Mutating a minibinder against an actinomycete anti-sigma factor

A phenylalanine standing out from a helix, beside an open strand edge, was the landmark of this site on an anti-sigma factor from Actinomycetota. The structures and binding effects described here, however plausible, were computed rather than measured.

The target sequence was: MKADEITLTMPRDRAFYTVAHLVLGGLGIRLNLTIENLEDLQLALDAVLERVRETDEVTITLRLKGGEIETAIGPMRDGVGDELEASGGEEVGLRRILDTLVDRVELSPGEGGDWVKLTKAVEVRSE

The 64-residue minibinder started as: MTEKEKIEKELKEKKEEFYKQLKEKNIETLEELADALHEFLKKNGGPLYYKAKISVPGKSYPNN

Co-folded model of the target and the binder:
Amino acid sequence: MKADEITLTMPRDRAFYTVAHLVLGGLGIRLNLTIENLEDLQLALDAVLERVRETDEVTITLRLKGGEIETAIGPMRDGVGDELEASGGEEVGLRRILDTLVDRVELSPGEGGDWVKLTKAVEVRSE
Amino acid sequence: MTEKEKIEKELKEKKEEFYKQLKEKNIETLEELADALHEFLKKNGGPLYYKAKISVPGKSYPNN
């Protein structure tokens, strides 16, 4: 059984965000995502990409799983865990931003450091 | 505007054509998406093409 995933490794420069958006957009067409859901996921991806480690490259993996899109981004800079756990108070933190855009935000260890996983439920239209 | 920024802007302008092509091809698998994206970047990505590495399980796309 083939894993249903696509991986993009690219420089972390903002110029390459458009490439990541193209991958998401292509997946969105395959899944018939609404424009709003696609744009939300693209904004969430941008917010995470701004926190990538000061290295030359970032890796983004998109997986389709059980009616959900999982987007894993990494490796992340030190302190992203603290930013995700910094909830409450009057400041808008990274987790609160992401929670408005996607259904679930997770941080887990992976190659090269911690990775952020964004999960968005999708409506699958049969016929 | 830098050369990279100009190419990025042009790529953004062409993204709707990329999406239209995906619909016309009736893409069903992520391998087919990767194939199409690779071709699109090869044609339209300029310097970005050589640094964006796409893969799916069992297949990588060379940038040369």
């Amino acid at each position: 059984m083939k894993a249903d995933e696509i991986t993009l490794t690219m420089p972390r420069d903002r110029a390459f965000y458009t490439v990541a958006h193209l991958v998401l957009g292509g997946l969105g067409i395959r899944l018939n995502l609404t424009i709003e859901n696609l744009e939300d996921l693209q904004l969430a991806l941008d917010a995470v990409l701004e926190r990538v480690r000061e290295t030359d490259e970032v890796t983004i993996t998109l997986r389709l799983k059980g009616g959900e899109i999982e987007t894993a981004i990494g490796p992340m800079r030190d302190g992203v865990g603290d930013e995700l756990e910094a909830s409450g108070g009057e400041e808008v933190g990274l987790r609160r931003i992401l929670d408005t855009l996607v259904d679930r935000v997770e941080l887990s260890p992976g190659e090269g450091g911690d990775w952020v996983k964004l999960t968005k439920a999708v409506e699958v239209r049969s016929e | 505007m830098t050369e990279k920024e100009k190419i990025e802007k042009e790529l953004k302008e062409k993204k709707e054509e990329f999406y239209k092509q995906l619909k016309e091809k009736n893409i069903e698998t992520l391998e087919e998406l990767a194939d199409a994206l690779h071709e699109f970047l090869k044609k339209n990505g300029g310097p970005l093409y050589y640094k964006a590495k796409i893969s799916v399980p069992g297949k990588s796309y060379p940038n040369n």

The first candidate carried K53R. The binder's Lys53 paired its backbone with Thr9 on the target's strand and formed a salt bridge to Glu57. Predicted binding was essentially unaffected, and the starting design remained the incumbent. Arginine kept both interactions and also leaned on Thr9, so either long cation apparently served.

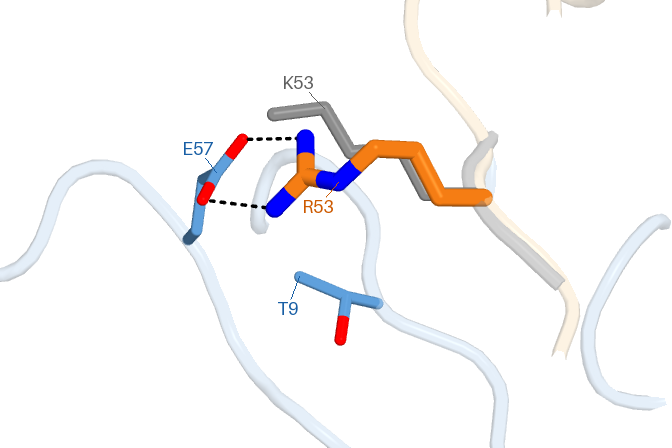
K53R beside target Thr9 and Glu57, with the old side chain gray, the new one orange and target residues blue. Throughout, dashed lines are the polar contacts of just the one model drawn; the description keeps to bonds found in a majority of the models.

Next came A52V, at a binder loop alanine that only grazed target Leu8, Thr9, Met10, Phe16 and Val19. This variant was predicted to bind better and became the incumbent. Valine settled against Phe16 and Val19, its extra methyl groups probably filling hydrophobic space that alanine had left open.

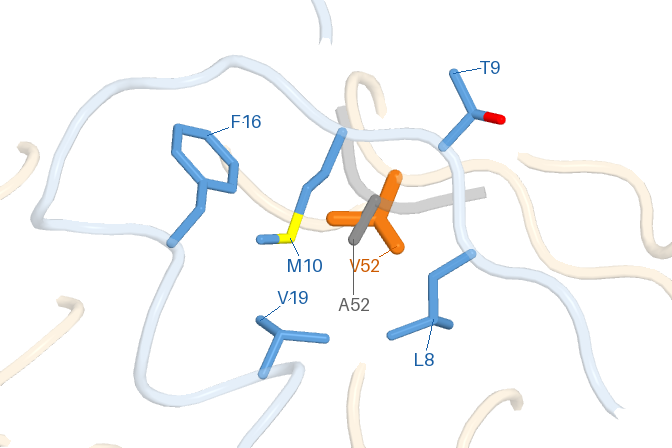
A52V among target Leu8, Thr9, Met10, Phe16 and Val19.

E8Y, F18L and A34M arrived together. In the binder's first helix, Glu8 touched target Ala15 and hydrogen-bonded to Thr18, while Phe18 lay on target Leu22; in its second, Ala34 met target Ile6. The modelled complex was far less tight than the incumbent's. Tyrosine rested on Thr18 without the hydrogen bond, and the leucine and methionine hardly reached their partners. Any of these losses could have contributed.

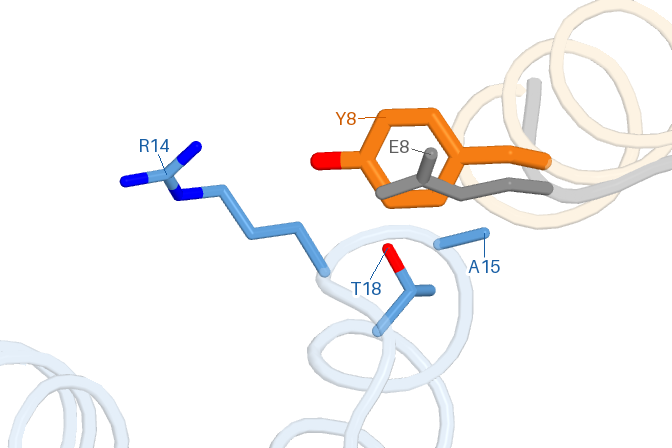
E8Y near target Arg14, Ala15 and Thr18.

L30S replaced a leucine in the binder's second helix that lay against target Asp4, Glu5, Ile6 and Leu64. In predicted binding the candidate was on par with the incumbent, and it was not kept. Serine hydrogen-bonded to Asp4 and the Glu5 backbone, so this partly acidic patch seemed to accept polar bonds in exchange for hydrophobic contact.

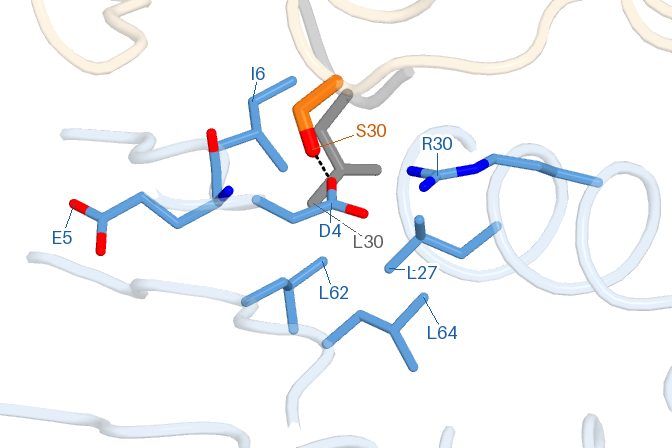
L30S with nearby target residues, including Asp4, Glu5, Ile6 and Leu64.

Another candidate combined F18L, L41R and V56I. The binder's Phe18, Leu41 and Val56 sat on target Leu22, Val19 and Ile6, respectively. This form was predicted to grip far less tightly. Leu18 still reached target Leu22 and Ile56 added target Ala3, but Arg41 found no lasting partner, and binder Phe40 and Leu48 slipped off target Leu22 and Phe16. A charge facing a hydrophobic surface was a plausible culprit, though it was not tested alone.

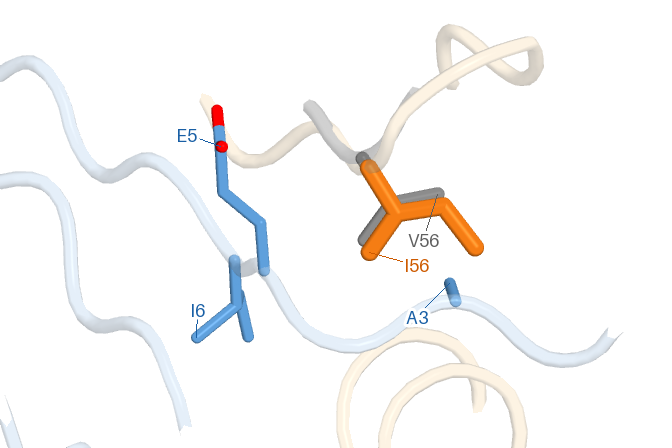
V56I beside target Ala3, Glu5 and Ile6.

L37I altered a leucine in the binder's second helix that rested on target Leu22. It yielded a binder expected to hold less firmly than the incumbent. Isoleucine contacted target Val23 instead. Its branch close to the backbone may have fitted less well between the helices, despite the unchanged size.

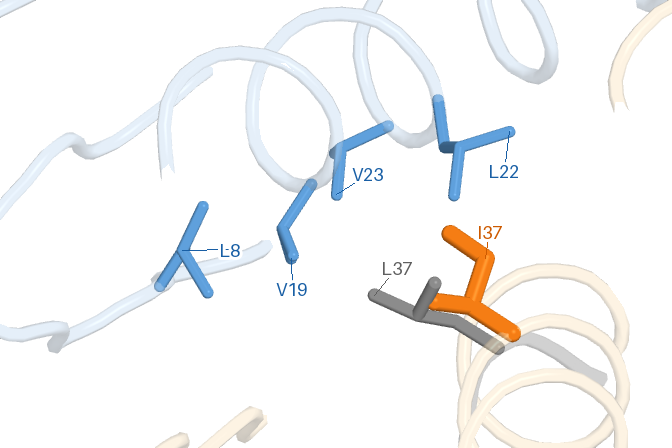
L37I among target Leu8, Val19, Leu22 and Val23.

K4F was then tried with L30S and K53R. Lys4, early in the binder's first helix, formed a salt bridge with target Asp13; Leu30 lay on the patch around target Glu5, and Lys53 held target Thr9 and Glu57. Predicted binding improved, and all three mutations joined A52V in the incumbent. Phe4 lay against target Phe16, Ser30 hydrogen-bonded to target Asp4, Arg30 and the Glu5 backbone, and Arg53 preserved the lysine's contacts. Since L30S and K53R had each been neutral alone, the aromatic contact was the likeliest source of the gain, although the mutations could have cooperated.

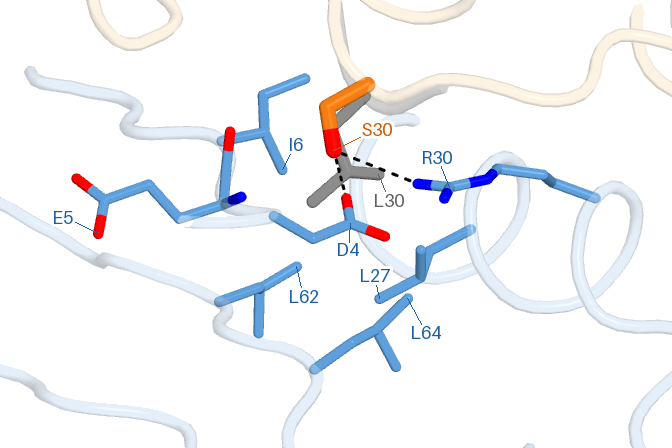
L30S with nearby target residues, including Asp4, Glu5 and Arg30.

E8M, K12T and L33I followed. Binder Glu8 touched target Ala15 and hydrogen-bonded to the side chain and backbone of Thr18, which binder Lys12 also touched; binder Leu33 covered target Ile6, Gly26 and Leu27. The prediction for this variant was far worse binding. Methionine retained only Ala15 and threonine scarcely reached Thr18, whereas isoleucine kept the leucine's partners. That suggested a loosened hold on Thr18, without singling out one mutation.

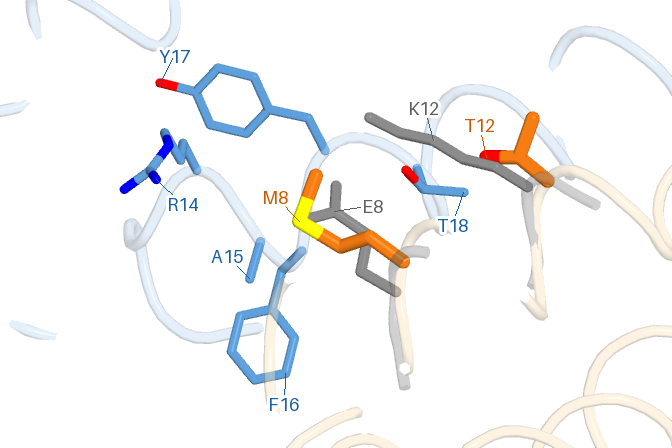
E8M and K12T along the target helix from Arg14 to Thr18.

Y19F removed the hydroxyl from a tyrosine in the binder's first helix that hydrogen-bonded to the backbone of target His21 and lay over Gly25 and Ile29. The computed complex was about as tight as before, so tyrosine stayed. Phenylalanine kept Gly25 and Ile29 and added target Leu22 and Gly26. Broader ring contact over these glycines may have offset the missing bond.

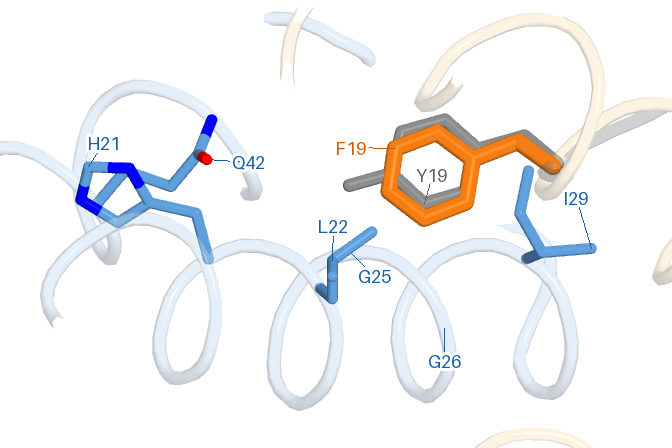
Y19F with nearby target residues, including His21, Leu22, Gly25, Gly26 and Ile29.

E28K reversed the charge of a binder loop residue whose backbone hydrogen-bonded to target Arg30. In terms of predicted binding, it left the candidate inferior to the incumbent. The backbone bond survived, so the likely cost was electrostatic, with a cation replacing an anion near the arginine.

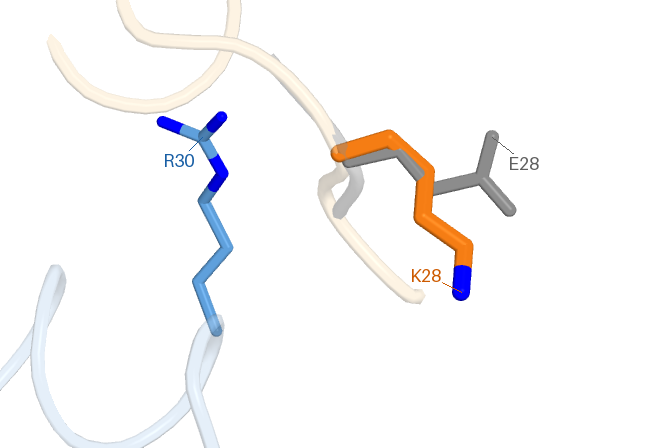
E28K beside target Arg30.

K51H changed a lysine in the binder's third helix that lay along target Pro11 and Phe16. The histidine form was predicted to grip less tightly. It touched the same residues, although binder Leu48 left target Val19 and binder Tyr19 lost its bond to target His21. A short, rigid ring may have followed this surface less well than lysine's flexible chain.

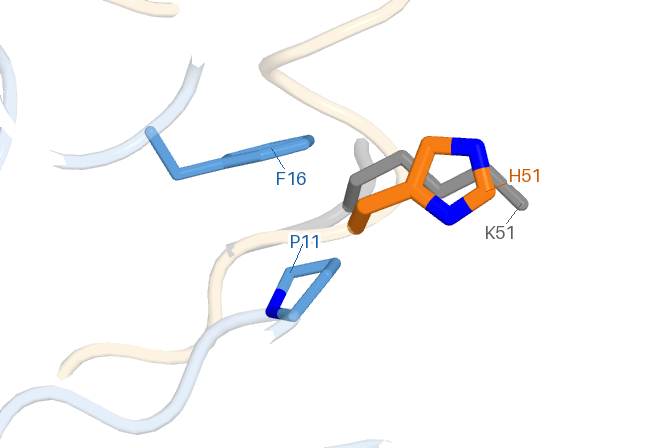
K51H beside target Pro11 and Phe16.

I27P replaced a binder loop isoleucine that leaned on target Arg30. It gave a binder with a less firm predicted hold than the incumbent's. Proline still touched Arg30, so the local contacts did not explain the drop; its ring may have constrained the loop unfavorably.

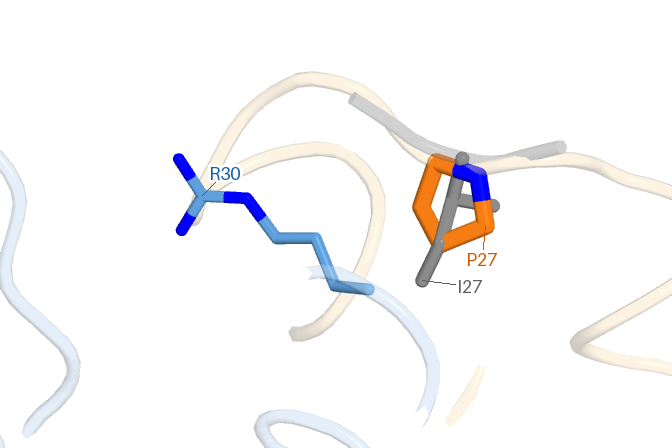
I27P beside target Arg30.

L37Y, R53L and P57N were made together. Binder Leu37 sat on target Leu22 and Val23, Arg53 engaged target Thr9 and Glu57, and Pro57, in the loop beyond the binder's strand, touched target Glu5. Predicted binding suffered greatly. Tyrosine added a hydrogen bond to the backbone of target Val19 and asparagine paired backbones with Glu5, but Leu53 kept only the backbone bond to Thr9. The lost salt bridge or crowding by tyrosine could have outweighed the new bonds.

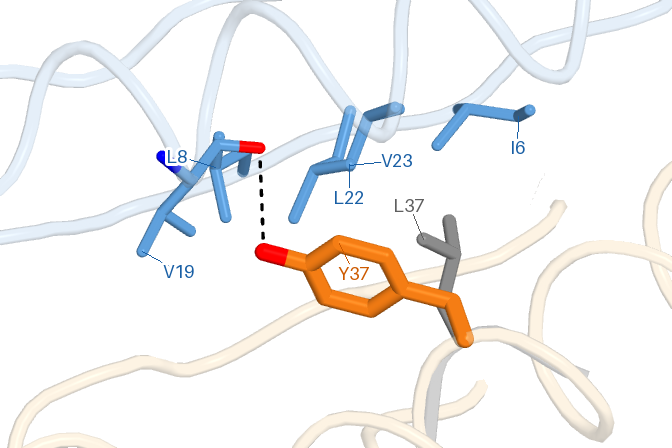
L37Y among target Ile6, Leu8, Val19, Leu22 and Val23.

L22W enlarged the binder's own Leu22, a first-helix residue resting on target Gly26 and Ile29. This variant was expected to bind far worse. Tryptophan traded Ile29 for the target's Leu22, and binder Ile27 and Ser30 both lost target Arg30. The indole was probably too bulky for so close an approach and disturbed the neighboring loop.

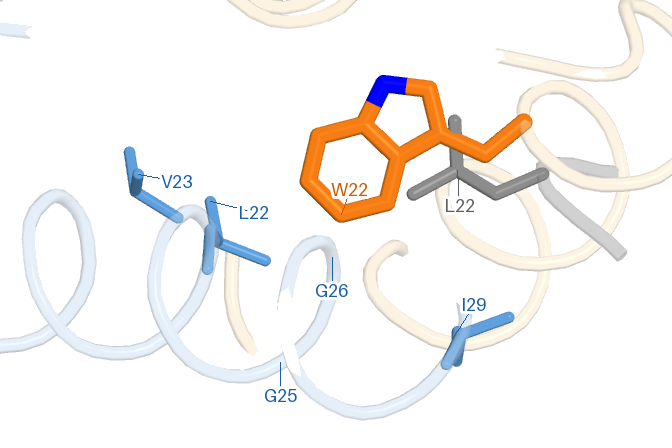
Binder L22W against target Leu22, Val23, Gly25, Gly26 and Ile29.

E8N, L11T and K51Q formed the next candidate. Binder Glu8 hydrogen-bonded to target Thr18, which binder Leu11 only brushed, and Lys51 lay on target Pro11 and Phe16. The modelled complex was much less tight than the incumbent's. Threonine reached Thr18 and glutamine kept the lysine's partners, but asparagine made no stable contact, and binder Phe4 and Lys12 came off Phe16 and Thr18. The start of the first helix seemed to have loosened, though the blame could not be divided.

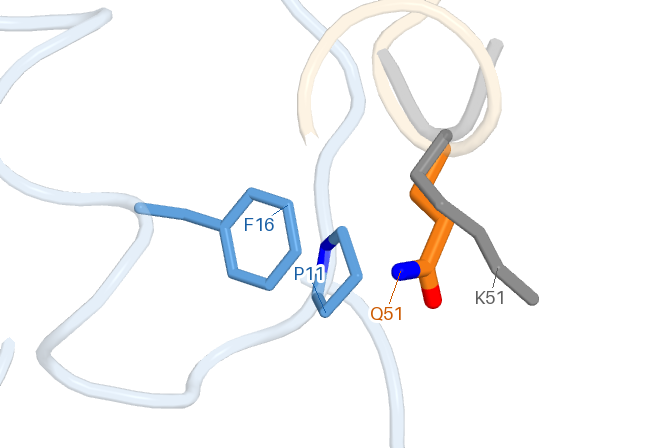
K51Q beside target Pro11 and Phe16.

F4K restored the original lysine in place of binder Phe4, which lay on target Phe16. It yielded a binder predicted to grip less firmly than the incumbent. Lysine regained the salt bridge to target Asp13 and touched Ala15, but left Phe16. This isolated the contribution of position 4 and suggested that aromatic packing was worth more there than the ion pair.

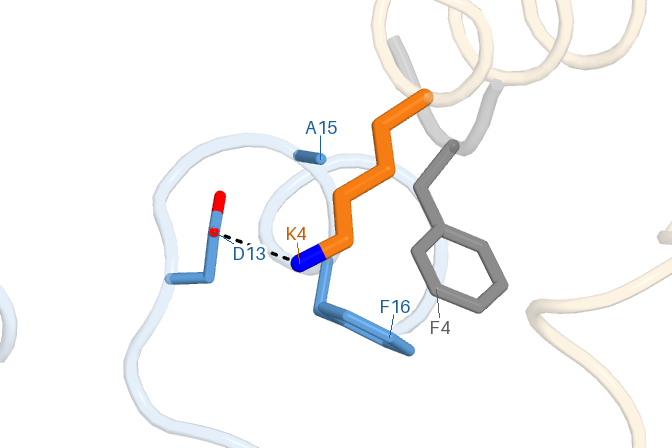
F4K near target Asp13, Ala15 and Phe16.

The best design therefore carried K4F, L30S, A52V and K53R. It was predicted to bind far better than the start, with a confidently modelled interface.

Its sequence was: MTEFEKIEKELKEKKEEFYKQLKEKNIETSEELADALHEFLKKNGGPLYYKVRISVPGKSYPNN

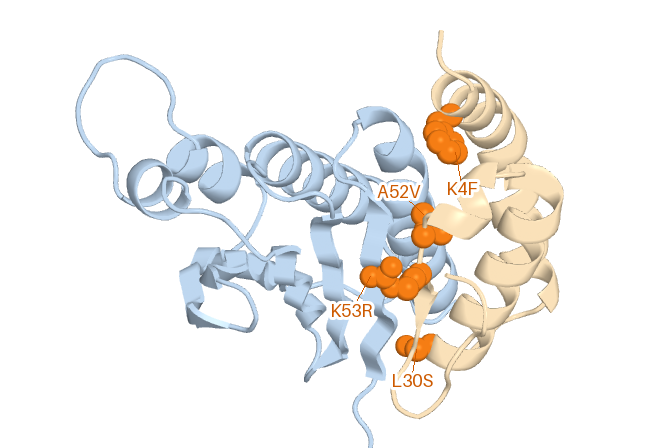
The final complex, with the target pale blue, the binder pale orange and side chains that differ from the start as orange spheres.

Overall, the predictions favored hydrophobic cover for target Phe16 and Val19, with phenylalanine at binder position 4, valine at 52 and a flexible lysine at 51. Along the target helix they favored leucines at binder positions 22 and 37 and an aromatic ring at 19. Glutamate at 8, bonded to target Thr18, also looked worth keeping, though that evidence came only from combined mutations. At the strand edge, binder positions 53 and 55 paired backbones with target Thr9 and Thr7, and either lysine or arginine at 53 reached target Glu57. Binder position 30 accepted leucine or serine. The changes to avoid in the binder, by these predictions, were tryptophan at 22, isoleucine at 37, histidine at 51, and proline at 27 or lysine at 28 in the loop facing target Arg30.